The binder covers one helix and the loop that follows it on a glyoxalase from Candidatus Roizmanbacteria, a surface that mixes polar and charged side chains with a few hydrophobic ones. The binder is a nanobody of 123 residues, numbered sequentially rather than by an antibody scheme. Every structure and outcome here is a computational prediction, and nothing comes from an assay.

Target sequence, possibly one domain of the protein: MNLNAVGIASGNITKTLEFYKLLGFEFGKPMGDHYESSVTSSFAKLMIDSKDVVKEIIGEDPKPGNHSSFAIQYDSPKEVNDIALKIQQAGFTIFKEPWDAFLGTTLRRCSRPRDGYKVDLYADLEKTP

Starting binder: QVQLVESGGGLVQAGGSLRLSCAASGSISSFNSMGWYRQAPGKERELVAAISSGGSTYYADSVKGRFTISRDNAKNTVYLQMNSLKPEDTAVYYCNFATDSYNGEDYVVEQYWGKGTPVTVSS

Modelled complex:
Amino acid sequence: MNLNAVGIASGNITKTLEFYKLLGFEFGKPMGDHYESSVTSSFAKLMIDSKDVVKEIIGEDPKPGNHSSFAIQYDSPKEVNDIALKIQQAGFTIFKEPWDAFLGTTLRRCSRPRDGYKVDLYADLEKTP
Amino acid sequence: QVQLVESGGGLVQAGGSLRLSCAASGSISSFNSMGWYRQAPGKERELVAAISSGGSTYYADSVKGRFTISRDNAKNTVYLQMNSLKPEDTAVYYCNFATDSYNGEDYVVEQYWGKGTPVTVSS
């Protein structure tokens, strides 16, 4: 058994794609208002659907949650900070997380708020070679 | 109301240096990040450098080692020191300041753009 995909309902496909592309995802050719990430460095894919597509599946207008999250591991604290700064500069939210000092990791939490997920960007602190 | 004013652009010989400044006026006293973008004729605007409120910096590969971004929080001003300029650096340079606001439910990012300052690097 494996986690195969995470689904995201989007009210603005262009902005949702921009956000996840900055996080390092690539997307294939769309199938209408359905987008899937290429699985190049991850075993799970992102599925991004318009709110209308999701409404057909669940029978009601999707609403963003306030606590759902997942995490992406990066190779270094420098990479996490670079991505966070690009996210912030592109007009997306970077949260100030109390977890920055937790367990010797660099952690940043970001979101496109209306997508309903917070995404944790993390890397282990640099190890002396 | 926030207004951004760039200065320091102009004509310079290849190998030369320029220092760009961008100052924010208005009621906002802090910004989460400040950045410099450039747009050459017929090309898309690209992020050149950015700096966070904590001083972390990002540089595009094409300028790394030649450009230095800095900020003066007391003046709400960002600087771009551009050294070893090349003809490929010719563009209109824009500053961008970003801040958060909380609307009672979620964080909203506000972005402010300058009008641009042209930089021409002659060979």

Each candidate is built on, and compared with, the best design so far, called the reference. The starting binder is the first reference.

Q: Is Ser33Asn + Tyr58Arg + Asn96Val + Tyr107Trp predicted to strengthen the binder's hold on the target?

A: No, predicted binding gets far weaker, and no reliable pose emerges. In the reference, binder Ser33 hydrogen-bonds to target Gln89, which binder Asn96 only grazes. Binder Tyr58 lies against target Asp82, Leu85 and Lys86, while binder Tyr107 meets target Thr93 and Phe95. With both helix and loop contacts altered, no single substitution can be blamed.

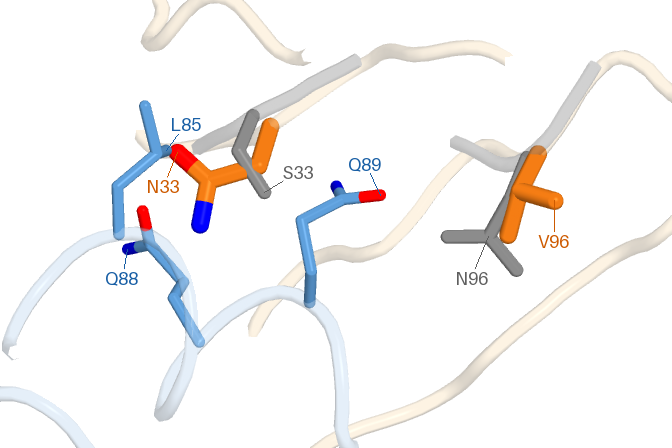
Ser33Asn and Asn96Val are overlaid on the reference pose near target Leu85, Gln88 and Gln89, with old side chains gray, new ones orange and target residues blue. Dashes in these pictures mark polar contacts in a single prediction; a bond that most other predictions lack is treated as absent in the text.

Q: Does the Gly35Leu variant represent an improvement in predicted binding?

A: No, a large regression, with no dependable placement on the target. Binder Gly35, in CDR1, only brushes target Gln89. Glycine has no side chain, so leucine may demand room that this spot lacks.

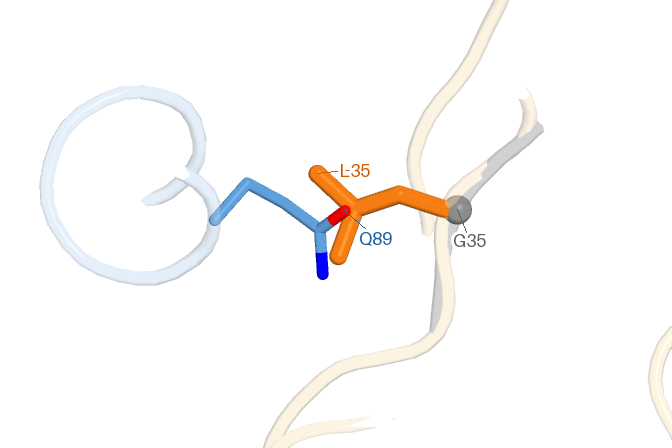
Gly35Leu is overlaid on the reference pose beside target Gln89.

Q: Statement: Asn32Asp would impair predicted recognition of the target. True?

A: True, it would be severely impaired. Binder Asn32, in CDR1, rests against target Gln88, whereas the candidate finds no convincing pose. Aspartate keeps the shape but adds a charge and gives up a hydrogen-bond donor, which may suit this setting poorly.

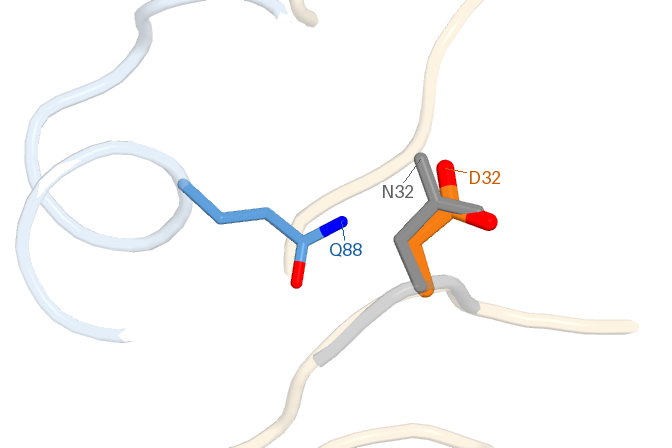
Asn32Asp is overlaid on the reference pose beside target Gln88.

Q: Is Ser56Lys expected to tighten the binder's grip?

A: No, predicted binding gets much weaker, and the pose becomes uncertain. Binder Ser56, in CDR2, lightly touches target Asn81 and Leu85. A long, positive lysine may be hard to accommodate there, perhaps because target Arg108 is nearby.

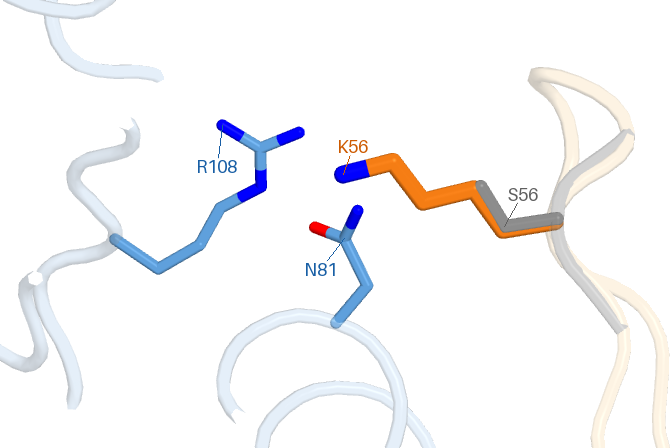
Ser56Lys is overlaid on the reference pose near target Asn81 and Arg108.

Q: Does Ser33Tyr + Met34Leu + Ala98Thr + Asp106Thr represent an improvement in modelled binding?

A: No, a steep regression that leaves no trustworthy pose. Binder Met34 and Ala98 only skim the target helix, and binder Asp106 grazes target Pro113. Binder Ser33 has the most to lose, since it nestles against target Gln88 and Gln89, but this candidate cannot isolate its role.

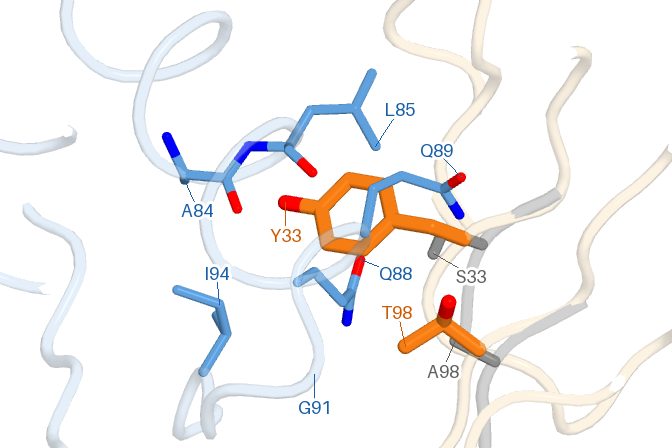
Ser33Tyr and Ala98Thr are overlaid on the reference pose near target Leu85, Gln88 and Gln89.

Q: Statement: Ser56Val would impair predicted recognition. True?

A: True, it would be impaired, though less than with lysine. The light contact of binder Ser56 with target Asn81 and Leu85 gives way to an unresolved pose. Valine is compact but cannot hydrogen-bond through its side chain, so the two substitutions together suggest a preference for something small and polar.

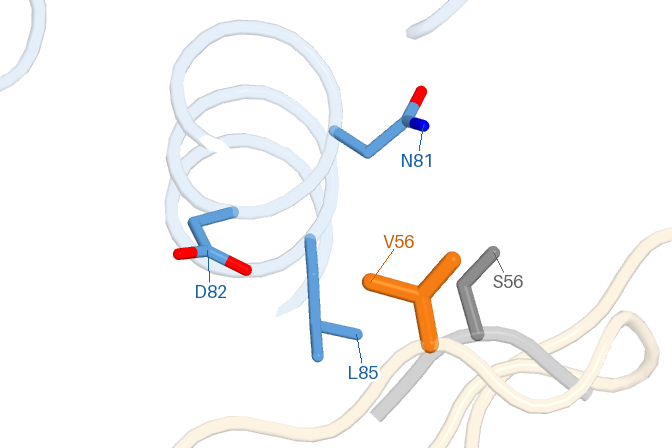
Ser56Val is shown with target Asn81, Asp82 and Leu85.

Q: Is Thr99Ala predicted to strengthen the hold on the target?

A: Yes, predicted binding strengthens, and this candidate becomes the reference. Binder Thr99, in CDR3, has no consistent target contact, and alanine merely brushes target Gln88. However, neighbouring binder Asp100 now settles against target Thr93. The benefit may be indirect, with the smaller residue letting CDR3 approach the target loop.

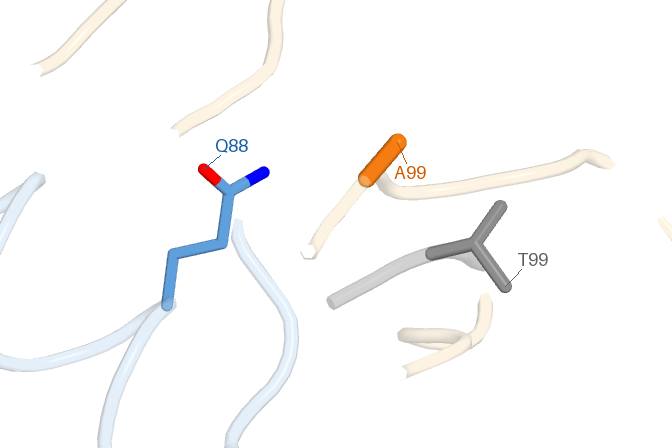
Thr99Ala is shown with target Gln88.

Q: Does Phe31Trp + Ser33His + Asn96Leu + Asp106Phe represent an improvement in computed binding?

A: No, a major regression, without a credible pose. In the new reference, binder Ser33 hydrogen-bonds to target Gln88 and Gln89, and binder Asn96 also bonds to Gln89. Binder Phe31 leans on target Ile94 and Glu97, while binder Asp106 grazes target Phe95 and Lys118. The larger or greasier replacements may crowd the polar network, though their effects cannot be separated.

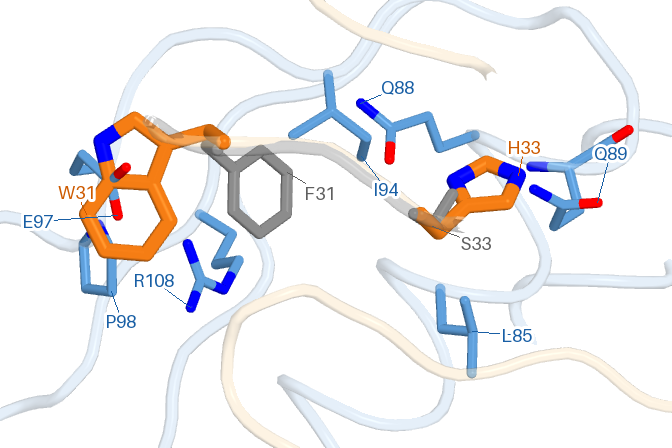
Ser33His and Phe31Trp are overlaid on the reference pose near target Gln88, Gln89, Ile94 and Glu97.

Q: Statement: Asn96Ser would impair modelled recognition. True?

A: True, it would be impaired. At this CDR3 position, the side-chain hydrogen bond to target Gln89 gives way to one from the binder's backbone. Binder Ser33 also loses its hydrogen bonds to target Gln88, and binder Phe31 leaves target Ile94. New packing by binder Asn32 and Ser33 against the helix apparently does not compensate in this background.

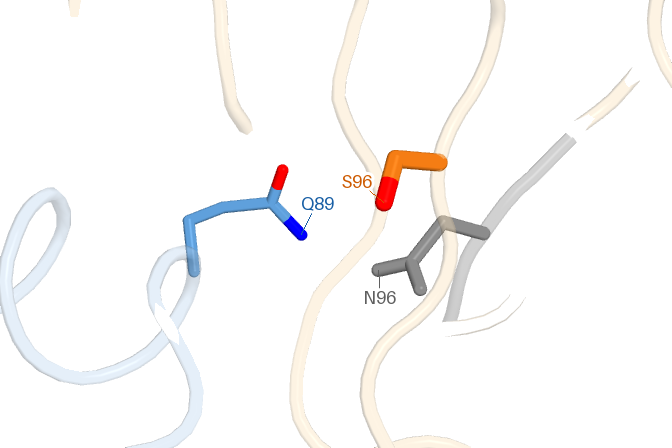
Asn96Ser is shown with target Gln89.

Q: Is Ser33Tyr alone expected to strengthen binding?

A: No, predicted binding gets far weaker, and the binder has no settled position. Binder Ser33 uses its backbone and hydroxyl to engage target Gln88, and its hydroxyl also reaches target Gln89. Tyrosine carries its hydroxyl beyond a bulky ring, probably too far out to reproduce those bonds.

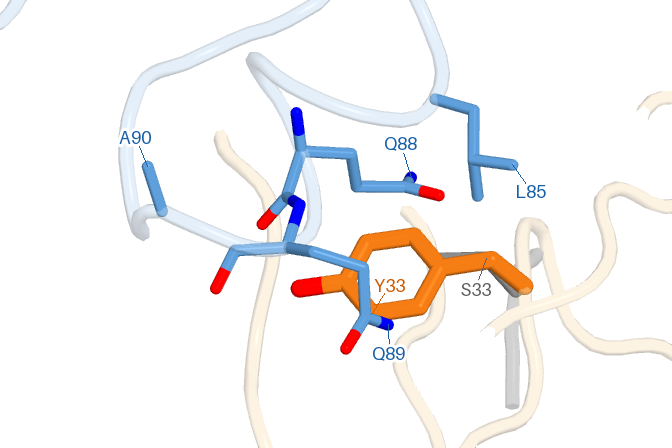
Ser33Tyr is overlaid on the reference pose near target Leu85, Gln88, Gln89 and Ala90.

Q: Does Phe31Asn + Ser52Gly + Ser56Thr + Asn96Ser represent an improvement in predicted binding?

A: Yes, an improvement, and all four substitutions enter the reference. Binder position 31 trades packing against target Ile94 and Glu97 for hydrogen bonds to target Gln88 and the Ile94 backbone. Binder Gly52 grazes target Leu85, as serine did. Binder Thr56 stays against target Asn81 but lacks the Leu85 contact and Asp82 hydrogen bond that serine makes in the outgoing reference. Binder Ser96 keeps a bond to target Gln89.

Elsewhere, binder Ser33 adds a backbone bond to Gln89, and binder Tyr58 gains packing on Asp82 and Leu85, while binder Ala50 loses its packing on the helix. The richer polar network may explain the gain, but no one substitution earns the credit. Asn96Ser is unfavorable alone, so its context evidently matters.

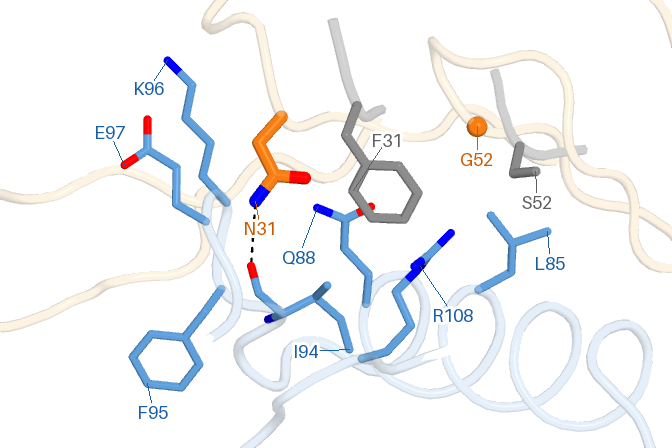
Phe31Asn and Ser52Gly are shown with target Leu85, Gln88, Ile94 and Glu97.

Q: Statement: Ser33Ala would impair predicted recognition. True?

A: True, it would be badly impaired, with no reliable pose left. Binder Ser33 now bonds to both target Gln88 and Gln89 through backbone and side chain. Alanine removes only the hydroxyl, suggesting that smallness is not enough and the side-chain bonds themselves matter.

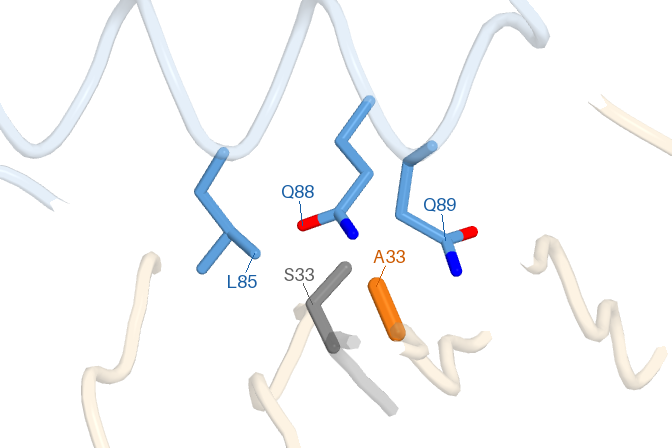
Ser33Ala is shown with target Leu85, Gln88 and Gln89.

Q: Is Gly35Arg predicted to firm up the binder's hold?

A: No, predicted binding gets much weaker, and the placement becomes doubtful. Binder Gly35 still only brushes target Gln89. Charged arginine fares like hydrophobic leucine, which points to bulk as the shared problem, either at the interface or within the nanobody's fold.

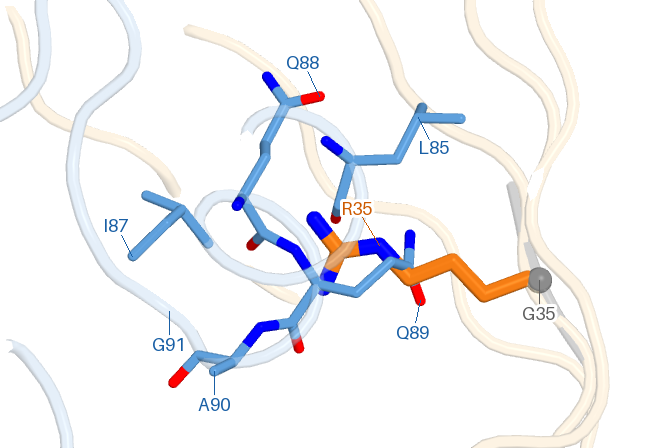
Gly35Arg is overlaid on the reference pose near target Leu85, Gln88, Gln89 and Ala90.

Q: Does the Ile51Ser variant represent an improvement in modelled binding?

A: Yes, an improvement, and it is carried forward as the reference. Both side chains at this CDR2 position make only glancing contact with target Leu85, but adjacent binder Ala50 regains its packing against that leucine. A smaller residue may let the CDR2 strand settle closer to the helix.

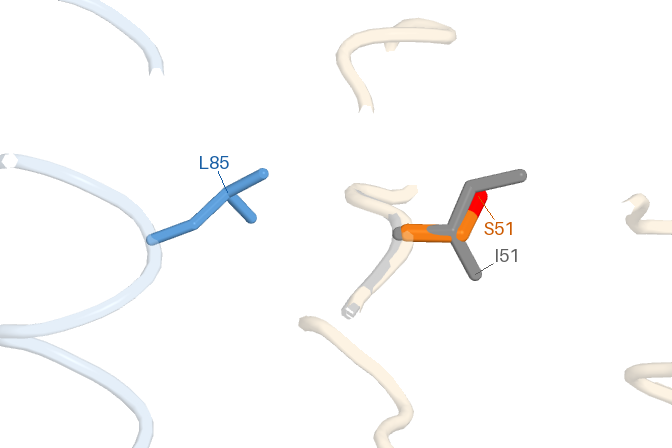
Ile51Ser is shown with target Leu85.

Q: Statement: Ser33Thr would impair computed recognition. True?

A: True, it would be greatly impaired. The hydrogen bonds from binder Ser33 to target Gln88 and Gln89 give way to an uncertain pose, even though threonine retains a hydroxyl. Its extra methyl group may crowd the site or misdirect that hydroxyl. Taken with alanine and tyrosine, this suggests that both the size and the chemistry of serine count.

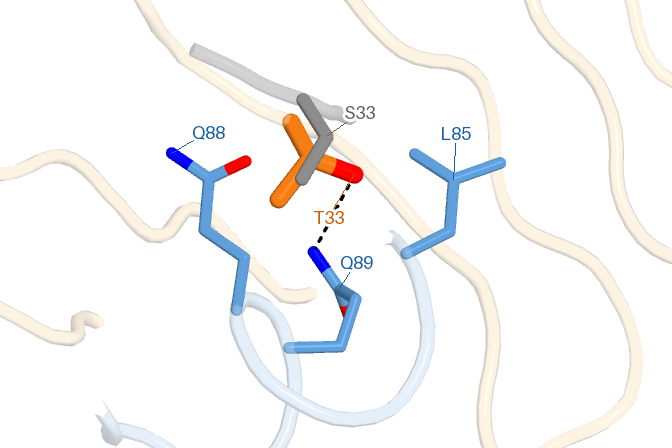
Ser33Thr is shown with target Leu85, Gln88 and Gln89.

Q: Is Asn32Asp + Ser51Ile + Thr56Ser + Asp100Thr expected to strengthen the hold on the target?

A: No, predicted binding gets weaker. Binder position 32 still grazes target Gln88, so aspartate there does not always abolish the pose, and position 51 still grazes target Leu85. Binder Ser56 touches target Asn81 more loosely than threonine does. Binder Thr100 preserves hydrogen bonds to target Gln88 and the Ile94 backbone but loses the packing on Thr93. Undoing the favorable Ile51Ser may contribute, though the cost cannot be apportioned.

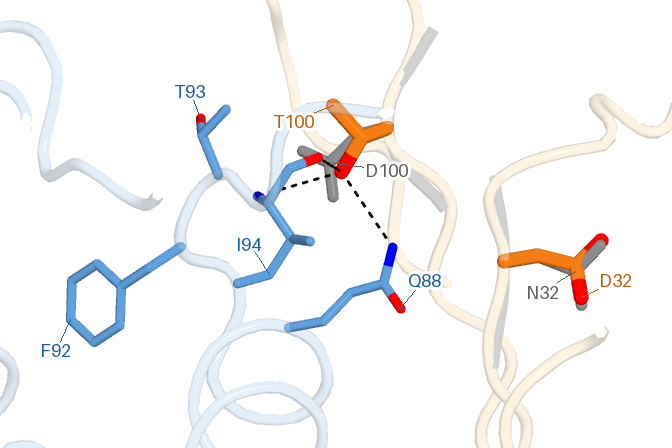
Asp100Thr and Asn32Asp are shown with target Gln88, Phe92, Thr93 and Ile94.

Q: Does the Tyr58Thr variant represent an improvement in predicted binding?

A: No, a large regression. Binder Tyr58, in CDR2, spans target Asp82, Leu85 and Lys86, whereas threonine reaches only the first two. Binder Leu47 also loses Lys86, and binder Ala98 loses target Gln89, although binder Ala50 picks up Gln89. The broad ring probably covers the leucine and the lysine's hydrocarbon stem in a way that a short side chain cannot.

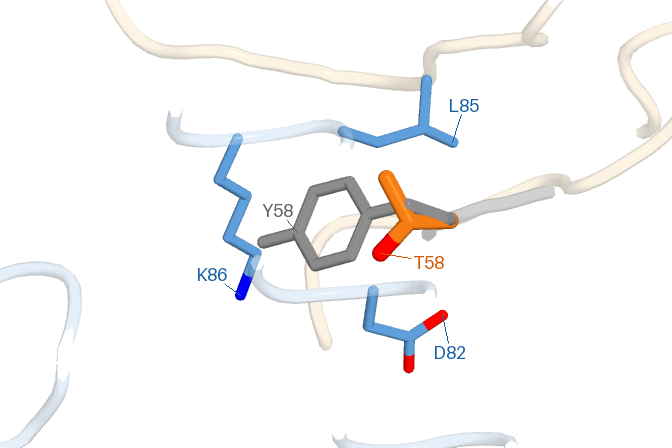
Tyr58Thr is shown with target Asp82, Leu85 and Lys86.

Q: Statement: Ser51Leu would impair modelled recognition. True?

A: True, it would be impaired. Leucine at binder position 51 skims target Leu85 just as serine does, so direct contact does not explain the difference. Farther away, binder Ser96 loses its hydrogen bond to target Gln89. Serine outperforms both leucine and isoleucine here, suggesting that hydrophobic bulk subtly shifts how the binder sits.

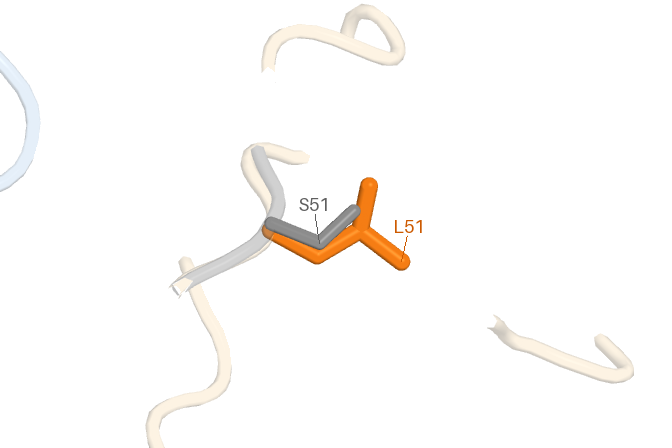
Ser51Leu is shown with no target residue close enough to be drawn.

The best design overall is the reference reached with Ile51Ser, which differs from the start by Phe31Asn + Ile51Ser + Ser52Gly + Ser56Thr + Asn96Ser + Thr99Ala. Its predicted binding is far better than the starting binder's, and its modelled interface is moderately confident.

Final binder: QVQLVESGGGLVQAGGSLRLSCAASGSISSNNSMGWYRQAPGKERELVAASGSGGTTYYADSVKGRFTISRDNAKNTVYLQMNSLKPEDTAVYYCSFAADSYNGEDYVVEQYWGKGTPVTVSS

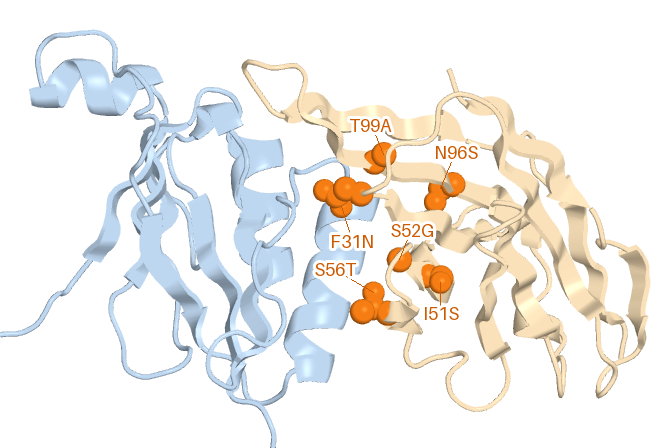
The whole final complex is shown with the target pale blue, the binder pale orange and the side chains that differ from the start as orange spheres.

The predictions favor a binder that surrounds target Gln88 and Gln89 with compact hydrogen-bonding groups. Binder Ser33 engages both and tolerates none of the replacements tried. Binder Asn31 and Asp100 link Gln88 to the backbone of target Ile94, while binder Ser96, Tyr37 and Gln111 bond to Gln89.

Packing supports this polar centre. Along the helix, the predictions favor the aromatic binder Tyr58 across target Asp82, Leu85 and Lys86, accompanied by binder Leu47 and Ala50. On the target loop, binder Tyr107 covers Thr93 and Phe95, and binder Val109 meets Gly91, although neither is tested alone.

Where contact is light, the predictions favor small binder residues: glycine at 35, serine at 51, alanine at 99, and serine or threonine at 56. They argue against any change at 33, bulk at 35 or 51, lysine or valine at 56, aspartate at 32, and trading the ring at 58 for a short side chain.